Fitting a helical minibinder to a bacteriocin immunity protein

How does a pair of helices hold a surface that is part helix and part loop, with greasy side chains lying among serine hydroxyls and exposed backbone? That was the chemical problem posed by this site on a bacteriocin immunity protein from Lactobacillales. Covering nonpolar surface is generally favorable, but a polar group that is stripped of its water needs a new partner.

The target sequence was: MGKLKWFSGGKERKVDASLLIEELLIDLKDDSTKKPLEEVLMHFKEELKLGKSSTPFILSRFNLAVSKVLKDNQISLTDSQTEALKKIRDLSHIRYGF

The starting binder, 72 residues long, was: SAVEELTRQYQQKIAKLFREYQEVVDQAKEVFPEDSKEFKGIIREATDNLIAQVRENTAYFLKVLKEILANQ

Modelled complex:
Amino acid sequence: MGKLKWFSGGKERKVDASLLIEELLIDLKDDSTKKPLEEVLMHFKEELKLGKSSTPFILSRFNLAVSKVLKDNQISLTDSQTEALKKIRDLSHIRYGF
Amino acid sequence: SAVEELTRQYQQKIAKLFREYQEVVDQAKEVFPEDSKEFKGIIREATDNLIAQVRENTAYFLKVLKEILANQ
């Protein structure tokens, strides 16, 4: 039997999310007050890379983890950081199964 | 057989999708009150993603099944 290609929610979202997470990590690298957020970003960057779960569900759990870490640590984001997270959150929305 | 292997992989993929969906639901319950708009939005989004992926993988399963049966 040939190689089976089961659907996991689109490779383009995985690449887009990974790039946005990396940009955010670079923006945070010298801000120790946001270290808990940095740790969440690093974890999910690795999870996207490994691809053991479908991308939309990885991003859903990412959005939840970010919401929790910002609330629990009372982290305030710059406008740039907020916009980056908004772009990543928008990738979790499916309109056509991509 | 090829049909048995295809069926096994399909069942494994579907079961994995439901487990991943449940992980989102469980985590959402820890983060937001269940009556909040944030919780409801996350559940709706996760449900839509689950339905879409089940539908796409079922269509793929049927396509491959037809190809196997046509070659017998």

All the structures were predicted, and every outcome came from comparing computed assessments of the interface, with nothing measured.

In the starting model, both binder helices lay against the target's N-terminal loop, around W6 and F7, and against a helical stretch carrying F57 and L64. The first helix also met the target loop from K52 to S54, and the second reached target S92, H93 and I94. Each mutant was made from the best design so far, the incumbent, and compared with it.

Y21L, in the binder's first helix, left predicted binding about where it was. Tyrosine had rested against target F57, and leucine did the same, which suggested that this contact needed neither the ring nor its hydroxyl. The starting design remained the incumbent.

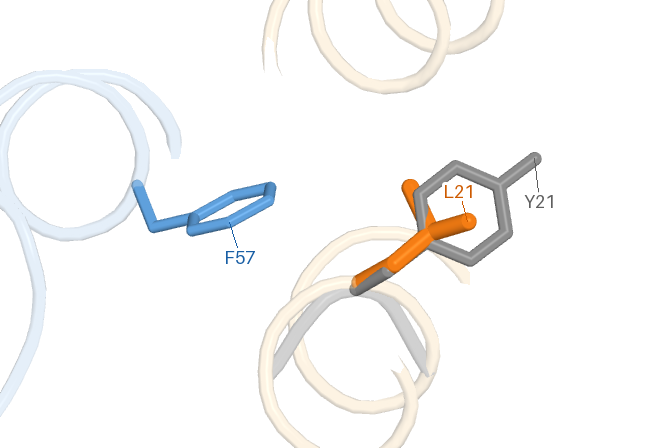
Binder mutation Y21L is shown beside target F57, with the old side chain in gray, the new one in orange and the target in blue. Dashes in these pictures mark polar contacts in a single prediction; only those that persist from model to model count as bonds in the text.

A28R, further along that helix, was predicted to bind much more weakly and was dropped. Alanine had sat against target L64. The mutant could not be placed reliably on the target, so there were no new contacts to interpret. A reasonable inference was that a long, charged side chain did not fit where a methyl group had met a leucine.

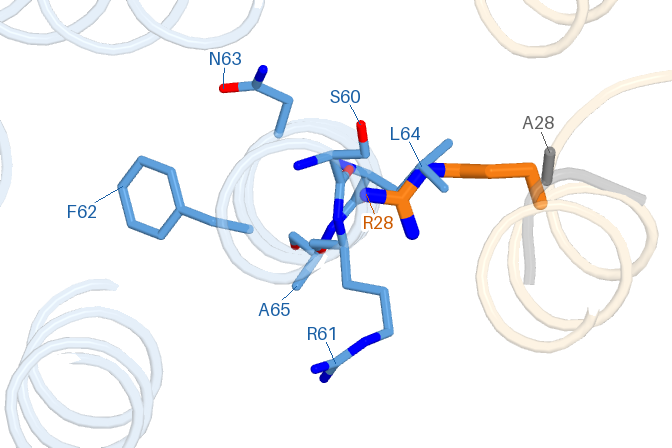
The A28R mutant is laid onto the incumbent's pose, near target residues S60 to A65.

With L50N, in the second helix, the design was predicted to bind more weakly. Leucine had touched target F57, whereas asparagine found no consistent partner. Binder Y21 also lost contact with that ring, although binder E23 gained it. Putting an amide in place of a hydrocarbon probably thinned the nonpolar cover around F57, and the leucine stayed.

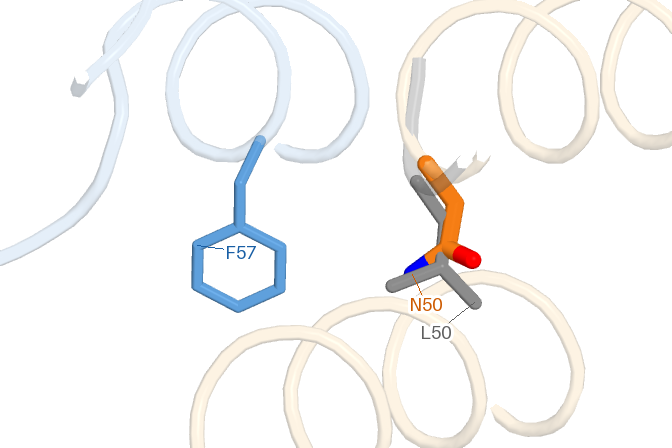
Binder mutation L50N is shown with target F57.

The first-helix mutant L17I was predicted to bind more weakly and was set aside. Leucine had only grazed target S54 and F57, and isoleucine grazed F57 alone, while the distant binder V31 lost its contact with target K68. These small changes did not really explain the result. Branching closer to the backbone may have altered how the helix sat.

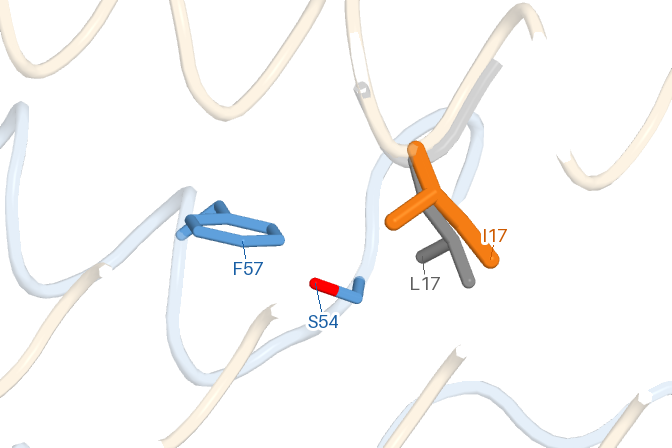
Binder mutation L17I appears with target S54 and F57.

E45I, in the second helix, was predicted to bind much more tightly. Glutamate had lain against target S92 and H93 and made a hydrogen bond to S92. Isolatine-like hydrocarbon cannot make that bond, but the new side chain kept both neighbors, while binder N49 lost contact with target F57. The contacts alone did not account for so large a gain. Perhaps the hydrogen bond had never repaid the cost of partly removing a carboxylate from water, a cost that isoleucine avoided. E45I became the incumbent and was carried forward.

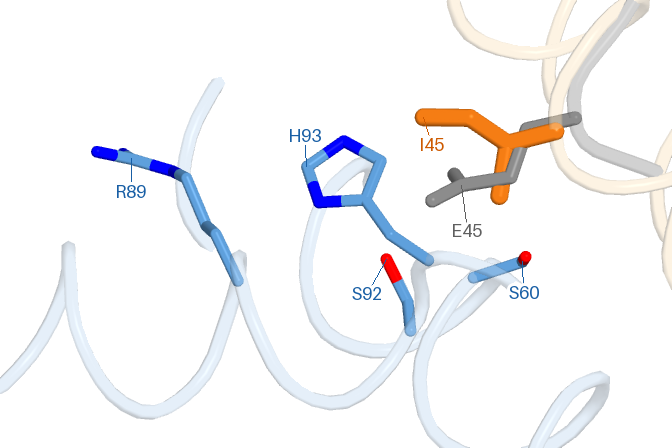
Binder mutation E45I is shown among target S60, R89, S92 and H93.

On that background, V24S gave a design predicted to bind far more weakly, so it was not kept. Valine, in the first helix, had fitted against target F57 and S60, but serine only skimmed those residues and L64. Binder K13 and K16 also lost their hydrogen bonds to the target backbone. The smaller, polar side chain seemed to leave this spot underfilled, and new contacts between binder N49 and target I94 did not compensate.

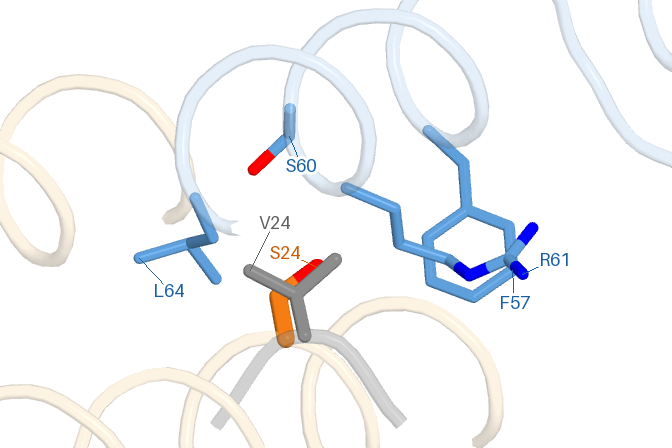
Binder mutation V24S is drawn with target F57, S60, R61 and L64.

Y21R was predicted to bind about as tightly as the incumbent, which stayed in place. Arginine still leaned on target F57, presumably through its methylene chain or flat guanidinium group. Around that ring, binder N49 gained a contact and binder L50 lost one. Even a charge was evidently tolerable at this position.

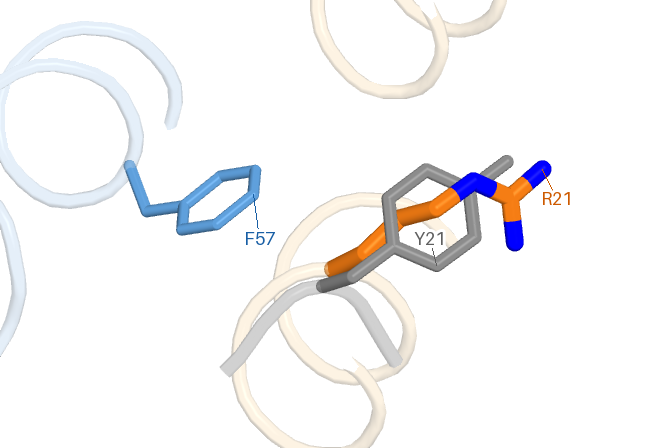
Binder mutation Y21R is shown next to target F57.

Y21F made no appreciable difference to predicted binding and was not adopted. Phenylalanine met target F57 as tyrosine had. Because the two differ only by a hydroxyl, this was direct evidence that the hydroxyl added little in the model.

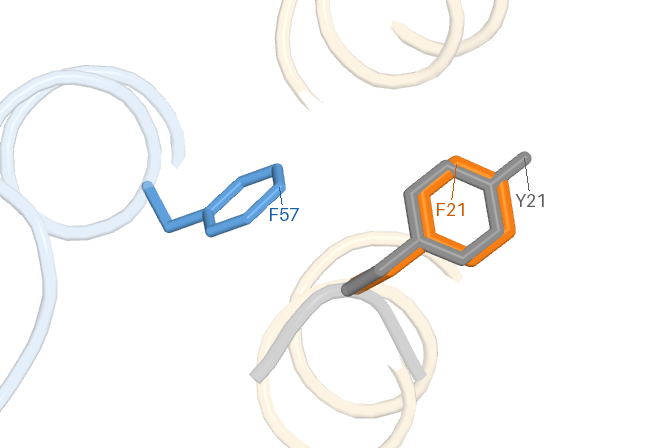
Binder mutation Y21F appears alongside target F57.

For Y60F, in the second helix, predicted binding was essentially unchanged. Tyrosine had stretched along target L4, K5, W6 and F7 and formed a hydrogen bond to the backbone of K5. Phenylalanine kept those neighbors without the bond, which may have been worth little more than the bonds both partners could make to water. The incumbent kept its tyrosine.

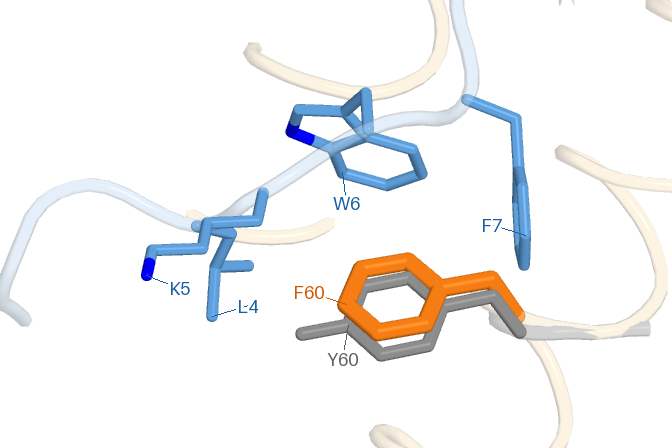
Binder mutation Y60F is shown with target L4, K5, W6 and F7.

The charge reversal E20R, in the first helix, was predicted to bind much more weakly and was discarded. Glutamate had contacted target S53 and F57 and made hydrogen bonds to both the backbone and the side chain of S54. No dependable arrangement of the complex emerged for the mutant. A carboxylate can accept hydrogen bonds from a backbone amide and a hydroxyl together, whereas arginine is a bulkier donor, so loss of that fit was a likely cause. The nearby positive charges of target K52 and R61 may have added to the penalty.

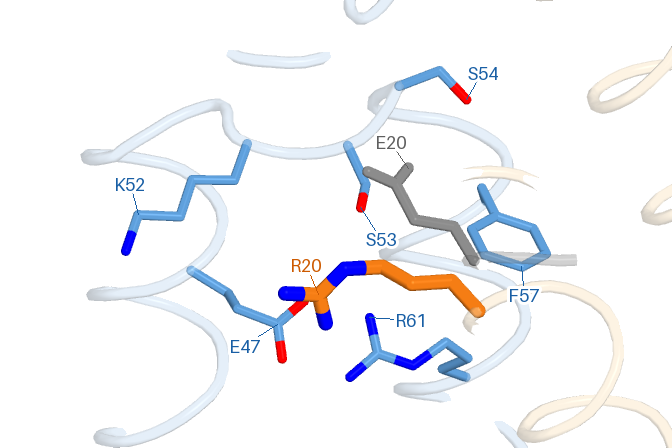
Binder mutation E20R is drawn with target E47, K52, S53, S54, F57 and R61.

K16Y, one turn earlier in the helix, was predicted to bind more weakly, and lysine was retained. Both side chains made a hydrogen bond to the backbone of target K52, so that bond did not explain the difference. Elsewhere, binder V24 and L50 lost contact with target F57, and binder I45 with target S92, while binder N49 and Q53 gained contacts. Accommodating the rigid ring may have shifted the binder at the expense of its nonpolar fit.

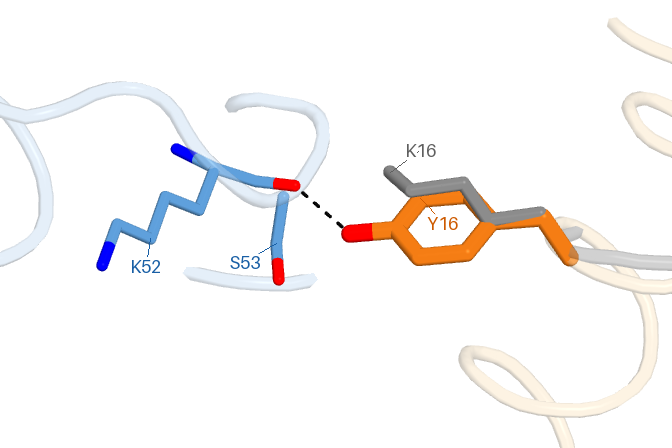
Binder mutation K16Y is shown near target K52 and S53.

Trimming a first-helix lysine with K13A left the design predicted to bind about as well as before. Lysine had touched target W6 and made hydrogen bonds to S8 and the backbone of F7. Alanine kept only the W6 contact. Those bonds apparently contributed little overall, perhaps because holding a flexible lysine still has its own cost. The incumbent did not change.

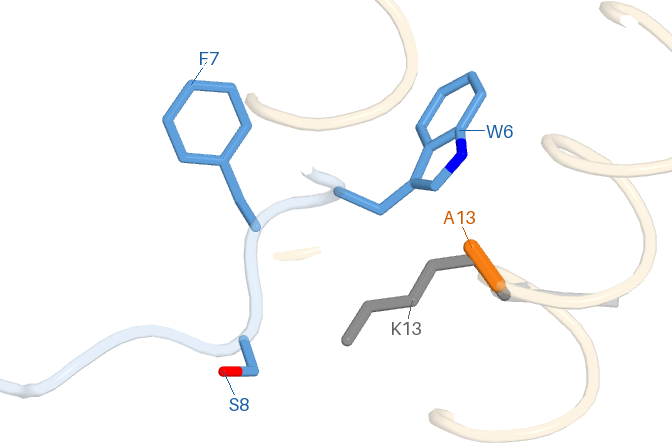
Binder mutation K13A appears with target W6, F7 and S8.

Y60L was predicted to bind neither more tightly nor more weakly to any clear degree, and it was not taken forward. Of the target stretch from L4 to F7 that tyrosine had covered, leucine reached only W6, while binder Q9 gained a hydrogen bond to the backbone of target L4. Together with Y60F, this suggested that a sizable nonpolar side chain was sufficient here.

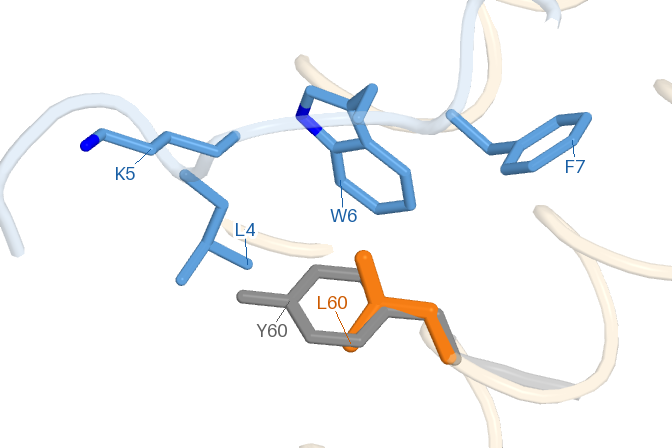
Binder mutation Y60L is drawn beside target L4, K5, W6 and F7.

The V24N mutant was predicted to bind far more weakly, so valine stayed. Asparagine still touched target F57 and even formed a hydrogen bond to S60, which valine had simply rested against. However, binder E20, Y21 and A28 lost their respective contacts with target S53, F57 and L64. Both polar replacements had now fared badly, suggesting that this spot called for a compact hydrocarbon, for which a hydrogen bond was no substitute.

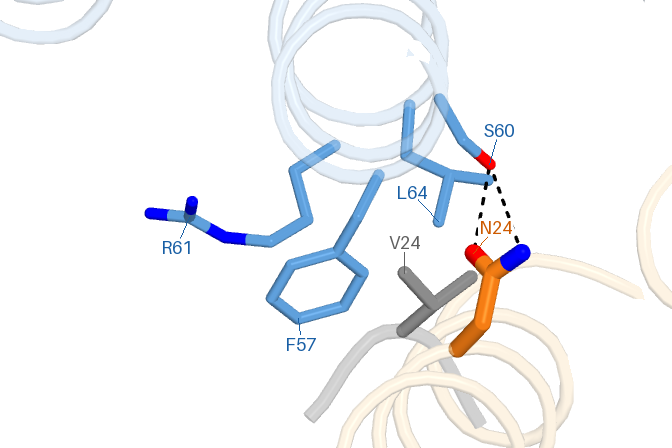
Binder mutation V24N is shown among target F57, S60, R61 and L64.

With Y21W, predicted binding held steady, and the incumbent stood. The larger indole lay against target F57 and picked up no other partner. Leucine, arginine, phenylalanine and tryptophan had all matched tyrosine, probably because each offered enough surface to reach that ring.

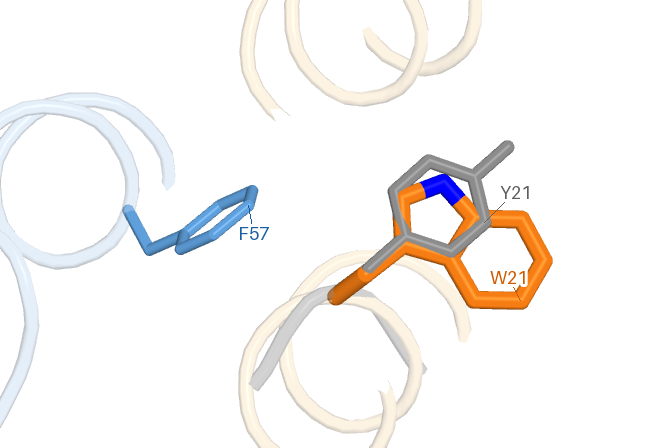
Binder mutation Y21W is drawn with target F57.

I68V, near the end of the second helix, had about the same predicted affinity as the incumbent and was not retained. Isoleucine and valine each merely brushed target M1, so removing a carbon at this edge of the interface presumably changed very little.

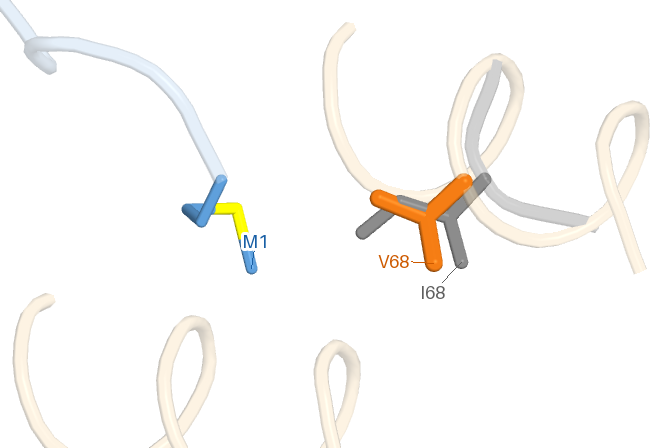
Binder mutation I68V is shown near target M1.

Q53L, in the middle of the second helix, was predicted to bind more tightly. Glutamine had made a hydrogen bond to target S54. Leucine gave that up and settled against target S8, F57 and I94, bridging parts of the target that lie far apart in sequence. Binder N49 regained contact with F57 and bonded to the backbone of I94, and binder D48 bonded to target H93, although D48 lost contact with I94 and binder I45 with target S92. The gain plausibly came from better nonpolar cover of F57 and I94, helped by these neighboring adjustments. This mutant became the incumbent.

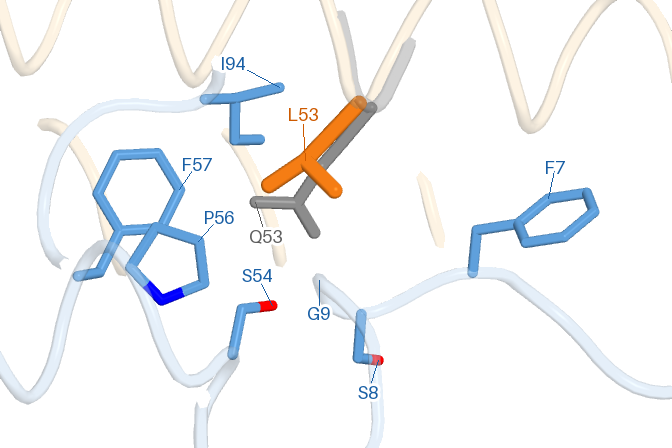
Binder mutation Q53L appears with target F7, S8, G9, S54, P56, F57 and I94.

The best design of the series was therefore E45I/Q53L, which was predicted to bind much more tightly than the starting binder and had a confidently modelled interface.

Its sequence was: SAVEELTRQYQQKIAKLFREYQEVVDQAKEVFPEDSKEFKGIIRIATDNLIALVRENTAYFLKVLKEILANQ

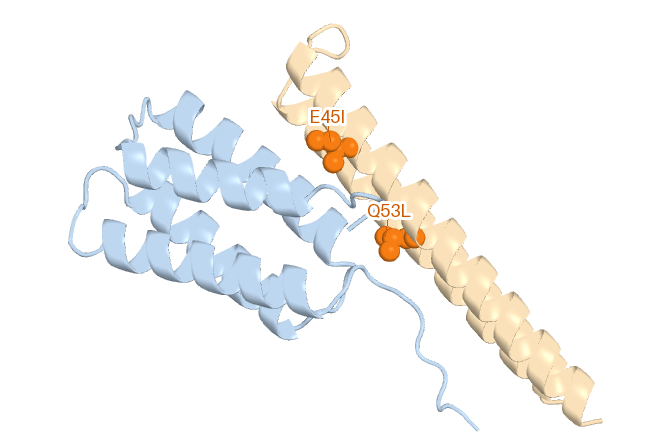
The whole final complex is shown with the target in pale blue, the binder in pale orange and the E45I/Q53L side chains as orange spheres.

What, then, did this target want from a binder? The predictions favored close nonpolar cover of target F57, L64, H93 and I94. On the binder, that meant a compact valine at 24, a small alanine at 28, isoleucine at 45 and leucines at 50 and 53. Among the polar contacts tested, they most clearly favored binder E20, whose carboxylate met the backbone and hydroxyl of target S54. They also preferred lysine to tyrosine at binder position 16 and leucine to isoleucine at 17, for less certain reasons. Binder positions 13, 21, 60 and 68 tolerated every replacement tried, though most of the binder residues around target W6 were never varied.

The changes to avoid, by these predictions, were polar side chains at binder positions 24 and 50 and arginine at 20 or 28. A hydrogen bond was not by itself a reason to keep a residue: at both 45 and 53, the predictions favored trading one for a branched hydrocarbon against the target.